Researcher: How can a small helical protein grip a surface where aromatic rings and a methionine lie among polar side chains that water already satisfies? The target is a bacterial DUF4440 domain-containing protein, and the design is a 63-residue minibinder.

Target sequence: MNTSDLELAIAKEEKLLEAMQTNNIELLDRLLHDELLFHTPDGQTVTKAMDLNNYRSGHVNWRTLTPSDRMIHQIGDNIIVAVTVEIQGNYFGQEINGKFRYLRVWKQFHDDWKVIAGSVVVISST

Starting binder: GITREEAEAQILDILSTFNGLMFILTVKHANGDITRAEYARLKAEVRARKDRQVRETKERAGL

Co-folded model of the target and the binder:
């Protein structure tokens, strides 16, 4: 993967975290593919509509999202990102403090990249 | 009664809440805040509540 593709992937990942942290529904809508499927740590499947509904509902307040240990592979017009995110926030009225390992697939659609699939596991809490 | 569109919006909220609560239980269990038995029991309760709420919402819409 060349340097410009790596920089693009990191910039898209940073925009995604920004959208999550600021409850930016419009940005989330642009970054997420309409047919996205995402697996939660308990094995439930979340659609884009469900994810946007959570952020719209006011039940998500990620105060800090700190990425580390990022691995990025490009496979054609797809970019696969594995990243650890340390989260401090309030989620559905509960304080969340922990580390989560995300796997995300970004796909290129014309001049834009969208998340088409992902999953997360809990790796630790602090 | 409610319309089909109202029911679909309510069901989306029920499912989103269910997934949020399941996420919380999984984090609590991974952190050792609840036991394996408590985790299993609470998951079953949250799922049963979700199933009941979806069923009741569909009935109100004639679905």
């Amino acid at each position: 993967m060349n340097t410009s593709d790596l920089e693009l992937a990191i910039a898209k990942e940073e925009k995604l975290l920004e959208a999550m942290q600021t409850n930016n529904i419009e940005l989330l809508d642009r970054l997420l593919h309409d047919e996205l499927l995402f697996h939660t740590p308990d094995g439930q499947t979340v659609t884009k509509a469900m994810d946007l509904n959570n952020y719209r509902s006011g039940h998500v307040n990620w105060r800090t999202l700190t990425p580390s240990d990022r691995m990025i592979h490009q496979i054609g017009d797809n970019i696969i990102v594995a990243v650890t995110v340390e989260i401090q926030g309030n989620y559905f009225g509960q304080e969340i403090n922990g580390k989560f390992r995300y796997l995300r697939v970004w796909k290129q659609f014309h001049d834009d990249w969208k998340v088409i699939a992902g999953s997360v596991v809990v790796i630790s809490s602090t | 009664g409610i319309t089909r569109e109202e029911a679909e919006a309510q069901i989306l909220d029920i499912l989103s809440t269910f997934n949020g609560l399941m996420f919380i239980l999984t984090v609590k269990h991974a952190n050792g805040d609840i036991t394996r038995a408590e985790y299993a029991r609470l998951k079953a309760e949250v799922r049963a509540r979700k199933d009941r709420q979806v069923r009741e919402t569909k009935e109100r819409a004639g679905l």

Modeller: The binder lays its first helix across that surface, and every substitution falls in this helix. All structures and outcomes here are computed, with no experiment behind them. Each variant is built on and compared with the reference, meaning the best design so far.

Researcher: The binder's Leu12 rests against Ala49, Met50 and Asn53 on a target helix. What does Leu12Trp do?

Modeller: That variant is expected to be a weaker binder. Tryptophan keeps Ala49 and Met50 but loses Asn53, and the binder's Ser16 loses its hydrogen bond to that asparagine. The bulky ring may disturb how the helices meet.

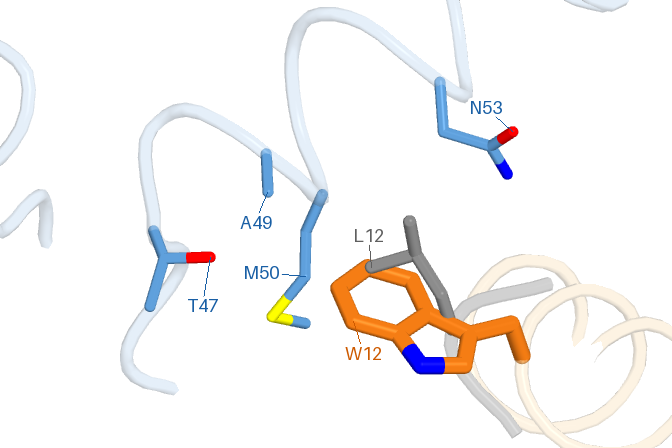
Leu12Trp, with the old side chain gray, the new one orange, and target residues Thr47, Ala49, Met50 and Asn53 blue. These views use one predicted model apiece and draw its polar contacts as dashes; the text counts only contacts that most of the models share.

Researcher: Binder Gly20 only grazes the target's Tyr91 and Phe92. How does Gly20Tyr fare?

Modeller: A far weaker binder is expected. No reliable bound arrangement emerges, so there are no new contacts to interpret. Plausibly, tyrosine is much too large for the space beside those rings.

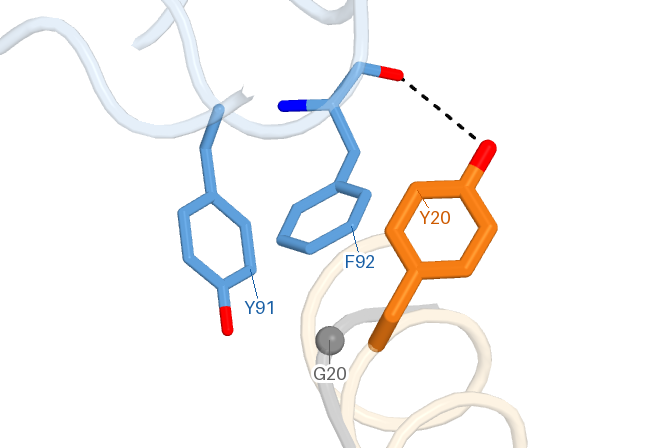
Gly20Tyr with the target's Tyr91 and Phe92.

Researcher: What about Thr26Gln, where the threonine sits against Pro41 in a target loop?

Modeller: It is expected to be a weaker binder. Glutamine keeps Pro41 and reaches the target's Asp42 and Val122, while binder Val27 picks up target Ile96. These added contacts do not explain the decline.

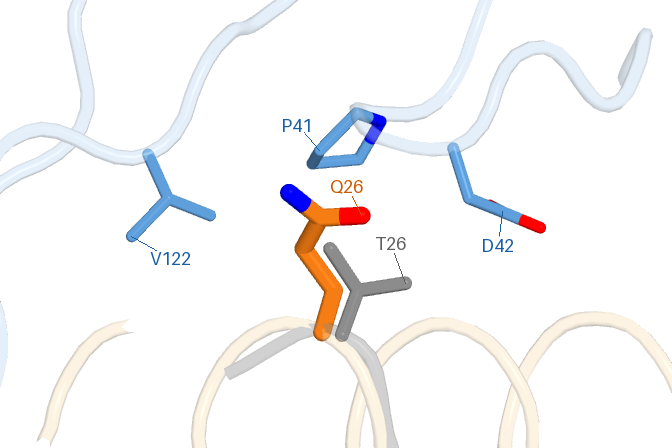
Thr26Gln with target residues Pro41, Asp42 and Val122.

Researcher: Suppose the leucine facing the target's Ala49, Met50 and Asn53 changes through Leu12Asn.

Modeller: The expectation is a weaker binder. The new asparagine only brushes Asn53. Binder Ser16 loses its hydrogen bonds to Asn53 and the Met50 backbone, and binder Phe18 comes off target Gln44. A short polar side chain probably cannot replace leucine's nonpolar packing.

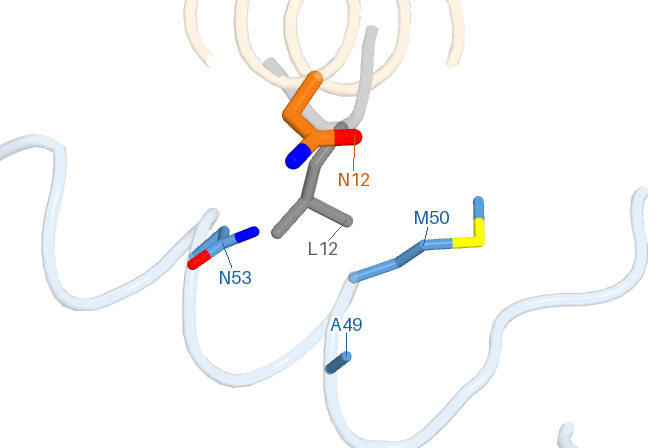
Leu12Asn beside the target's Ala49, Met50 and Asn53.

Researcher: Binder Ile24 touches the target's Tyr91, Phe92 and Gln94. What follows from Ile24Val?

Modeller: Predicted binding is about the same, so isoleucine stays. Valine holds Tyr91 and Gln94 but lets go of Phe92, and binder Val27 gains target Ile96. The missing methyl group seems to matter little overall.

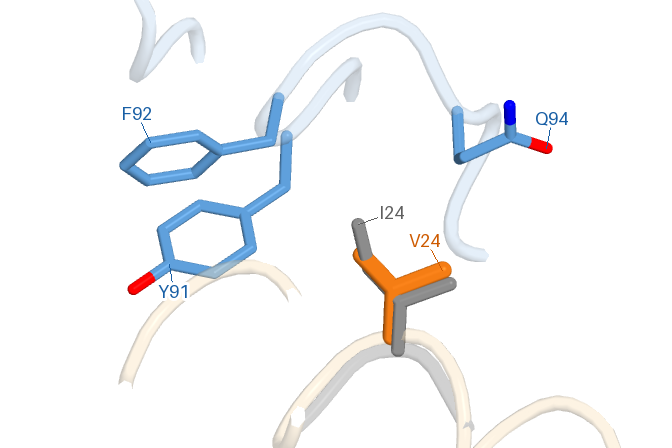
Ile24Val with target residues Tyr91, Phe92 and Gln94.

Researcher: And Ile14Val, at a position with no consistent target contact?

Modeller: This variant is expected to bind about as well as the reference, and it is not carried forward. Valine makes no lasting contact either, which fits a conservative substitution outside the interface.

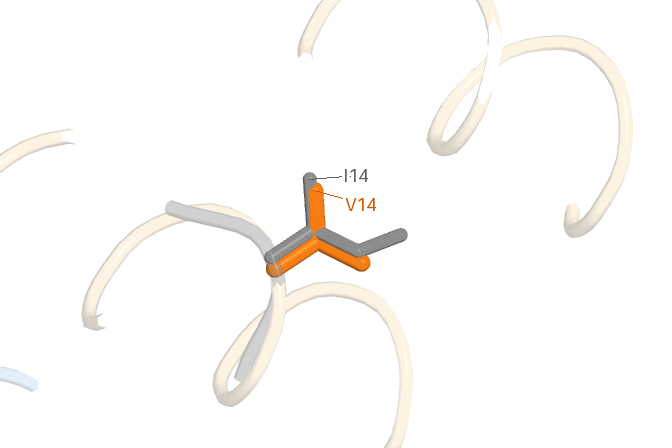
Ile14Val, with no target residue near enough to be drawn.

Researcher: Binder Met22 lies at the edge of contact with the target's Asp42 and Gln44. What happens with Met22Phe?

Modeller: It gives what is expected to be a weaker binder. Phenylalanine settles against Gln44 and binder Asn19 gains target Met50, but binder Phe18 loses its own contact with Gln44. The two rings, a helical turn apart, may compete for the same spot.

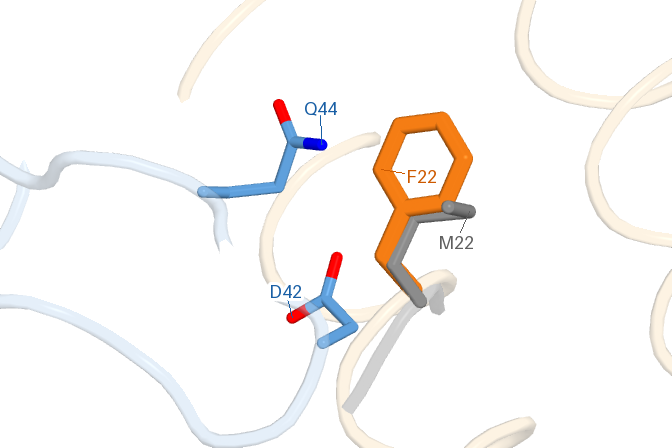
Met22Phe near the target's Asp42 and Gln44.

Researcher: What does Gly20Ala do at the glycine that skims the target's Tyr91 and Phe92?

Modeller: This one is expected to be a stronger binder, and it becomes the reference. Alanine nestles against both aromatic residues. Its methyl group probably fills a gap too small for tyrosine, and alanine also generally favors a helix more than glycine does.

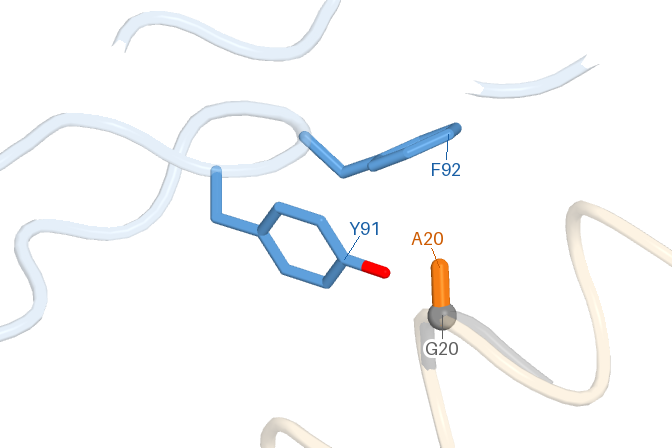
Gly20Ala with the target's Tyr91 and Phe92.

Researcher: With Ala20 in the binder, Leu12 still meets the target's Ala49, Met50 and Asn53. How about Leu12His?

Modeller: A weaker binder is expected. Histidine touches Asn53 and hydrogen-bonds to it, but gives up Ala49 and Met50. Binder Ser16 loses both its bond and its packing with Asn53, and binder Asn19 leaves target Val46. The new hydrogen bond apparently cannot repay those losses.

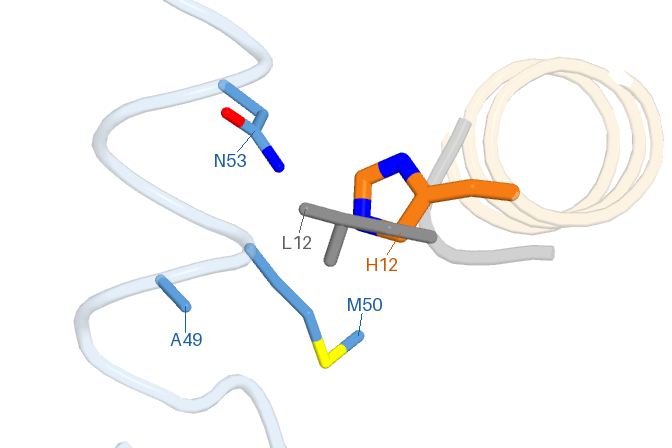
Leu12His alongside target residues Ala49, Met50 and Asn53.

Researcher: And Leu12Ser, replacing the same leucine on that patch of target helix?

Modeller: Serine is also expected to make a weaker binder. It hardly reaches target Asn53, binder Ser16 again loses its hold there, and binder Asn19 trades target Val46 for Gln44. Serine is probably too small and polar to cover the patch.

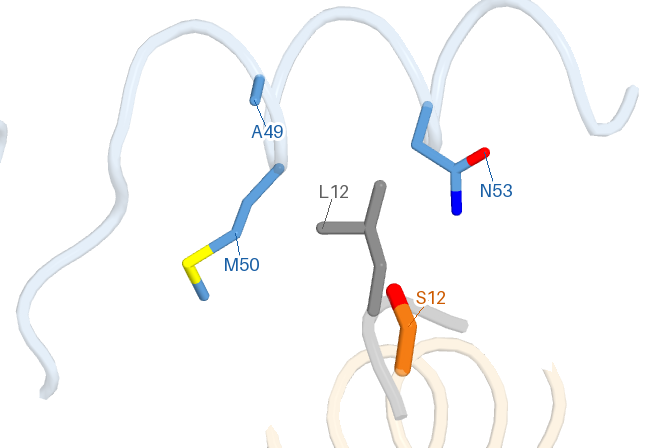
Leu12Ser with the target's Ala49, Met50 and Asn53.

Researcher: Farther along the binder helix, Asn31 makes only glancing contact with target Asn97. What comes of Asn31Ala?

Modeller: The variant is expected to be a stronger binder, so Ala31 joins Ala20 in the reference. Alanine lies against the target's Ser125 and Thr126, and the backbones of binder Ala31 and Val27 both hydrogen-bond to Ser125. Binder Lys28 gains packing with target Gln94, while binder Ala30 loses target Val122. The smaller side chain may let the end of the target chain approach the helix backbone.

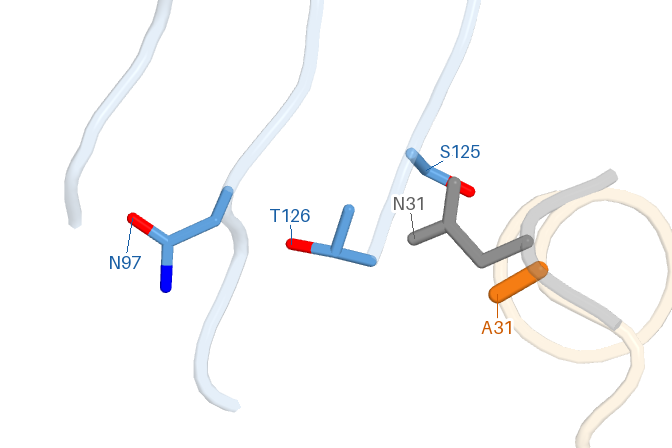
Asn31Ala with target residues Asn97, Ser125 and Thr126.

Researcher: Binder Lys28 now leans on target Gln94. What is the effect of Lys28Leu?

Modeller: It is expected to be a weaker binder than the reference. Leucine scarcely meets Gln94. Lysine's long, flexible chain and charged tip probably suit this polar neighbor better than a branched hydrocarbon does.

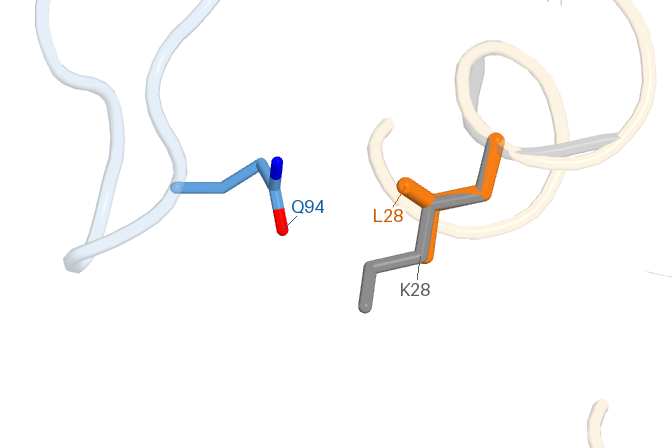
Lys28Leu beside the target's Gln94.

Researcher: What about Ala20Gly, where the alanine sits against the target's Tyr91 and Phe92?

Modeller: The expected result is a weaker binder, so alanine stays. Glycine makes only faint contact with the two rings, and binder Leu15 loses target Met50. This supports the idea that the methyl group is useful, with or without the binder's Ala31.

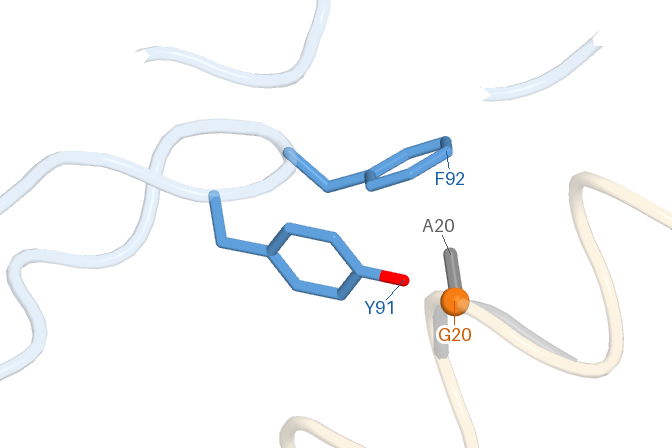
Ala20Gly with target residues Tyr91 and Phe92.

Researcher: How does Leu12Met compare, given leucine's contacts with the target's Ala49, Met50 and Asn53?

Modeller: It is expected to be a comparable binder, and the reference keeps leucine. Methionine covers the same residues, although binder Asn19 loses target Val46 and binder Lys28 loses target Gln94. Taken with tryptophan, asparagine, histidine and serine, this suggests that the position suits a medium-sized nonpolar chain able to span the whole patch.

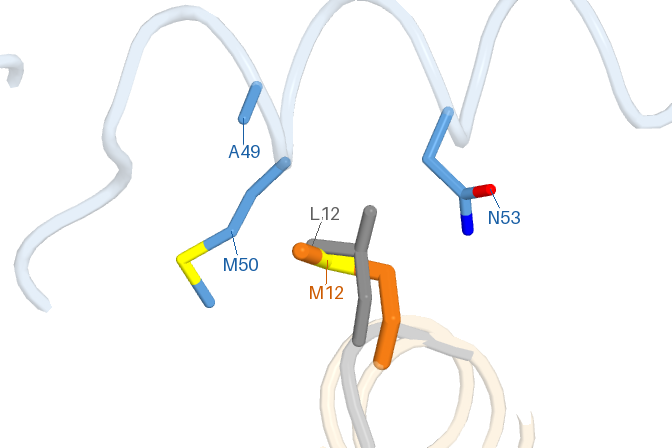
Leu12Met next to the target's Ala49, Met50 and Asn53.

Researcher: In this reference, binder Met22 rests on target Asp42. What does Met22Lys do?

Modeller: Lysine is expected to make a weaker binder. It forms a salt bridge with Asp42 and lies against both that residue and target Gln44, but binder Phe18 loses Gln44 and binder Lys28 loses target Gln94. As with phenylalanine here, reaching Gln44 may displace Phe18. Salt bridges also often yield little, because both charges must shed some water.

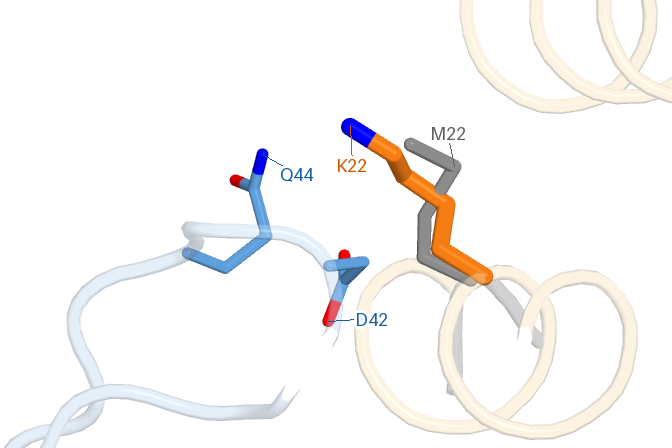
Met22Lys with target residues Asp42 and Gln44.

Researcher: Binder Ser16 touches target Asn53 and hydrogen-bonds to it. How does Ser16Val fare?

Modeller: A stronger binder is expected, and the variant becomes the reference. Valine gives up the hydrogen bond and fits against the target's Met50, Asn53 and Asn54. Binder Asn19 loses target Val46, and binder Lys28 loses target Gln94. Broader packing on the target helix probably outweighs these losses, since even polar residues offer surface to pack against.

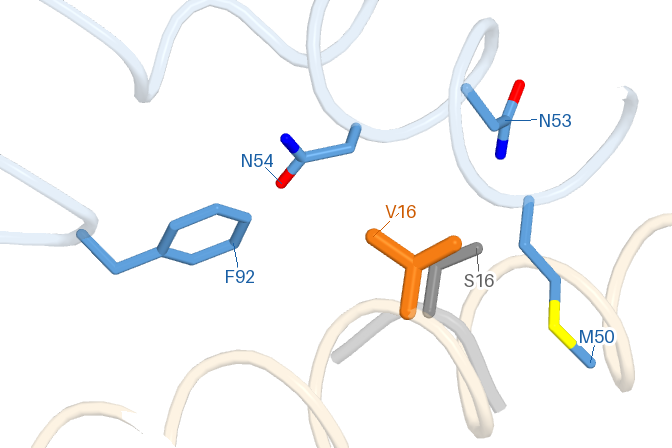
Ser16Val with the target's Met50, Asn53, Asn54 and Phe92.

Researcher: Which design is best overall?

Modeller: The one carrying Gly20Ala, Asn31Ala and Ser16Val. It is expected to be a far stronger binder than the start, and its interface is predicted with confidence.

Final binder: GITREEAEAQILDILVTFNALMFILTVKHAAGDITRAEYARLKAEVRARKDRQVRETKERAGL

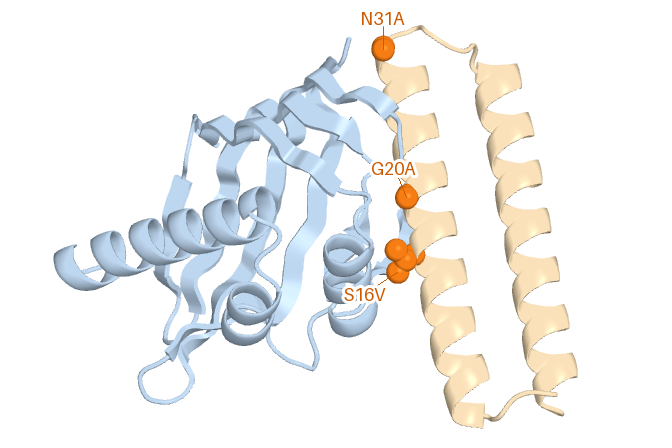
The whole final complex, with the target pale blue, the binder pale orange, and side chains that differ from the start as orange spheres.

Researcher: So what does this target want from a binder?

Modeller: The predictions favor a helix with nonpolar side chains sized to each patch. The target helix around Met50 and Asn53 suits leucine or methionine at binder position 12 and valine at 16. Beside them, binder Leu15 touches Met50 and binder Asp13 hydrogen-bonds to Asn53. Alanine is favored at 20, against the target's Tyr91 and Phe92, and at 31, where the binder backbone bonds to target Ser125.

Binder Phe23 meets the target's Pro41, Tyr91 and Phe100, binder Val27 meets Phe100, and binder Phe18 meets target Gln44, though no variant tests those positions. Elsewhere on the binder, the predictions favor keeping Met22, Thr26 and Lys28, and they accept isoleucine or valine at 24.

They disfavor tyrosine or glycine at 20, polar or oversized residues at 12, and substitutions at 22 that cost Phe18 its contact. On this surface, an added hydrogen bond or salt bridge need not improve predicted binding if existing packing is lost along with it.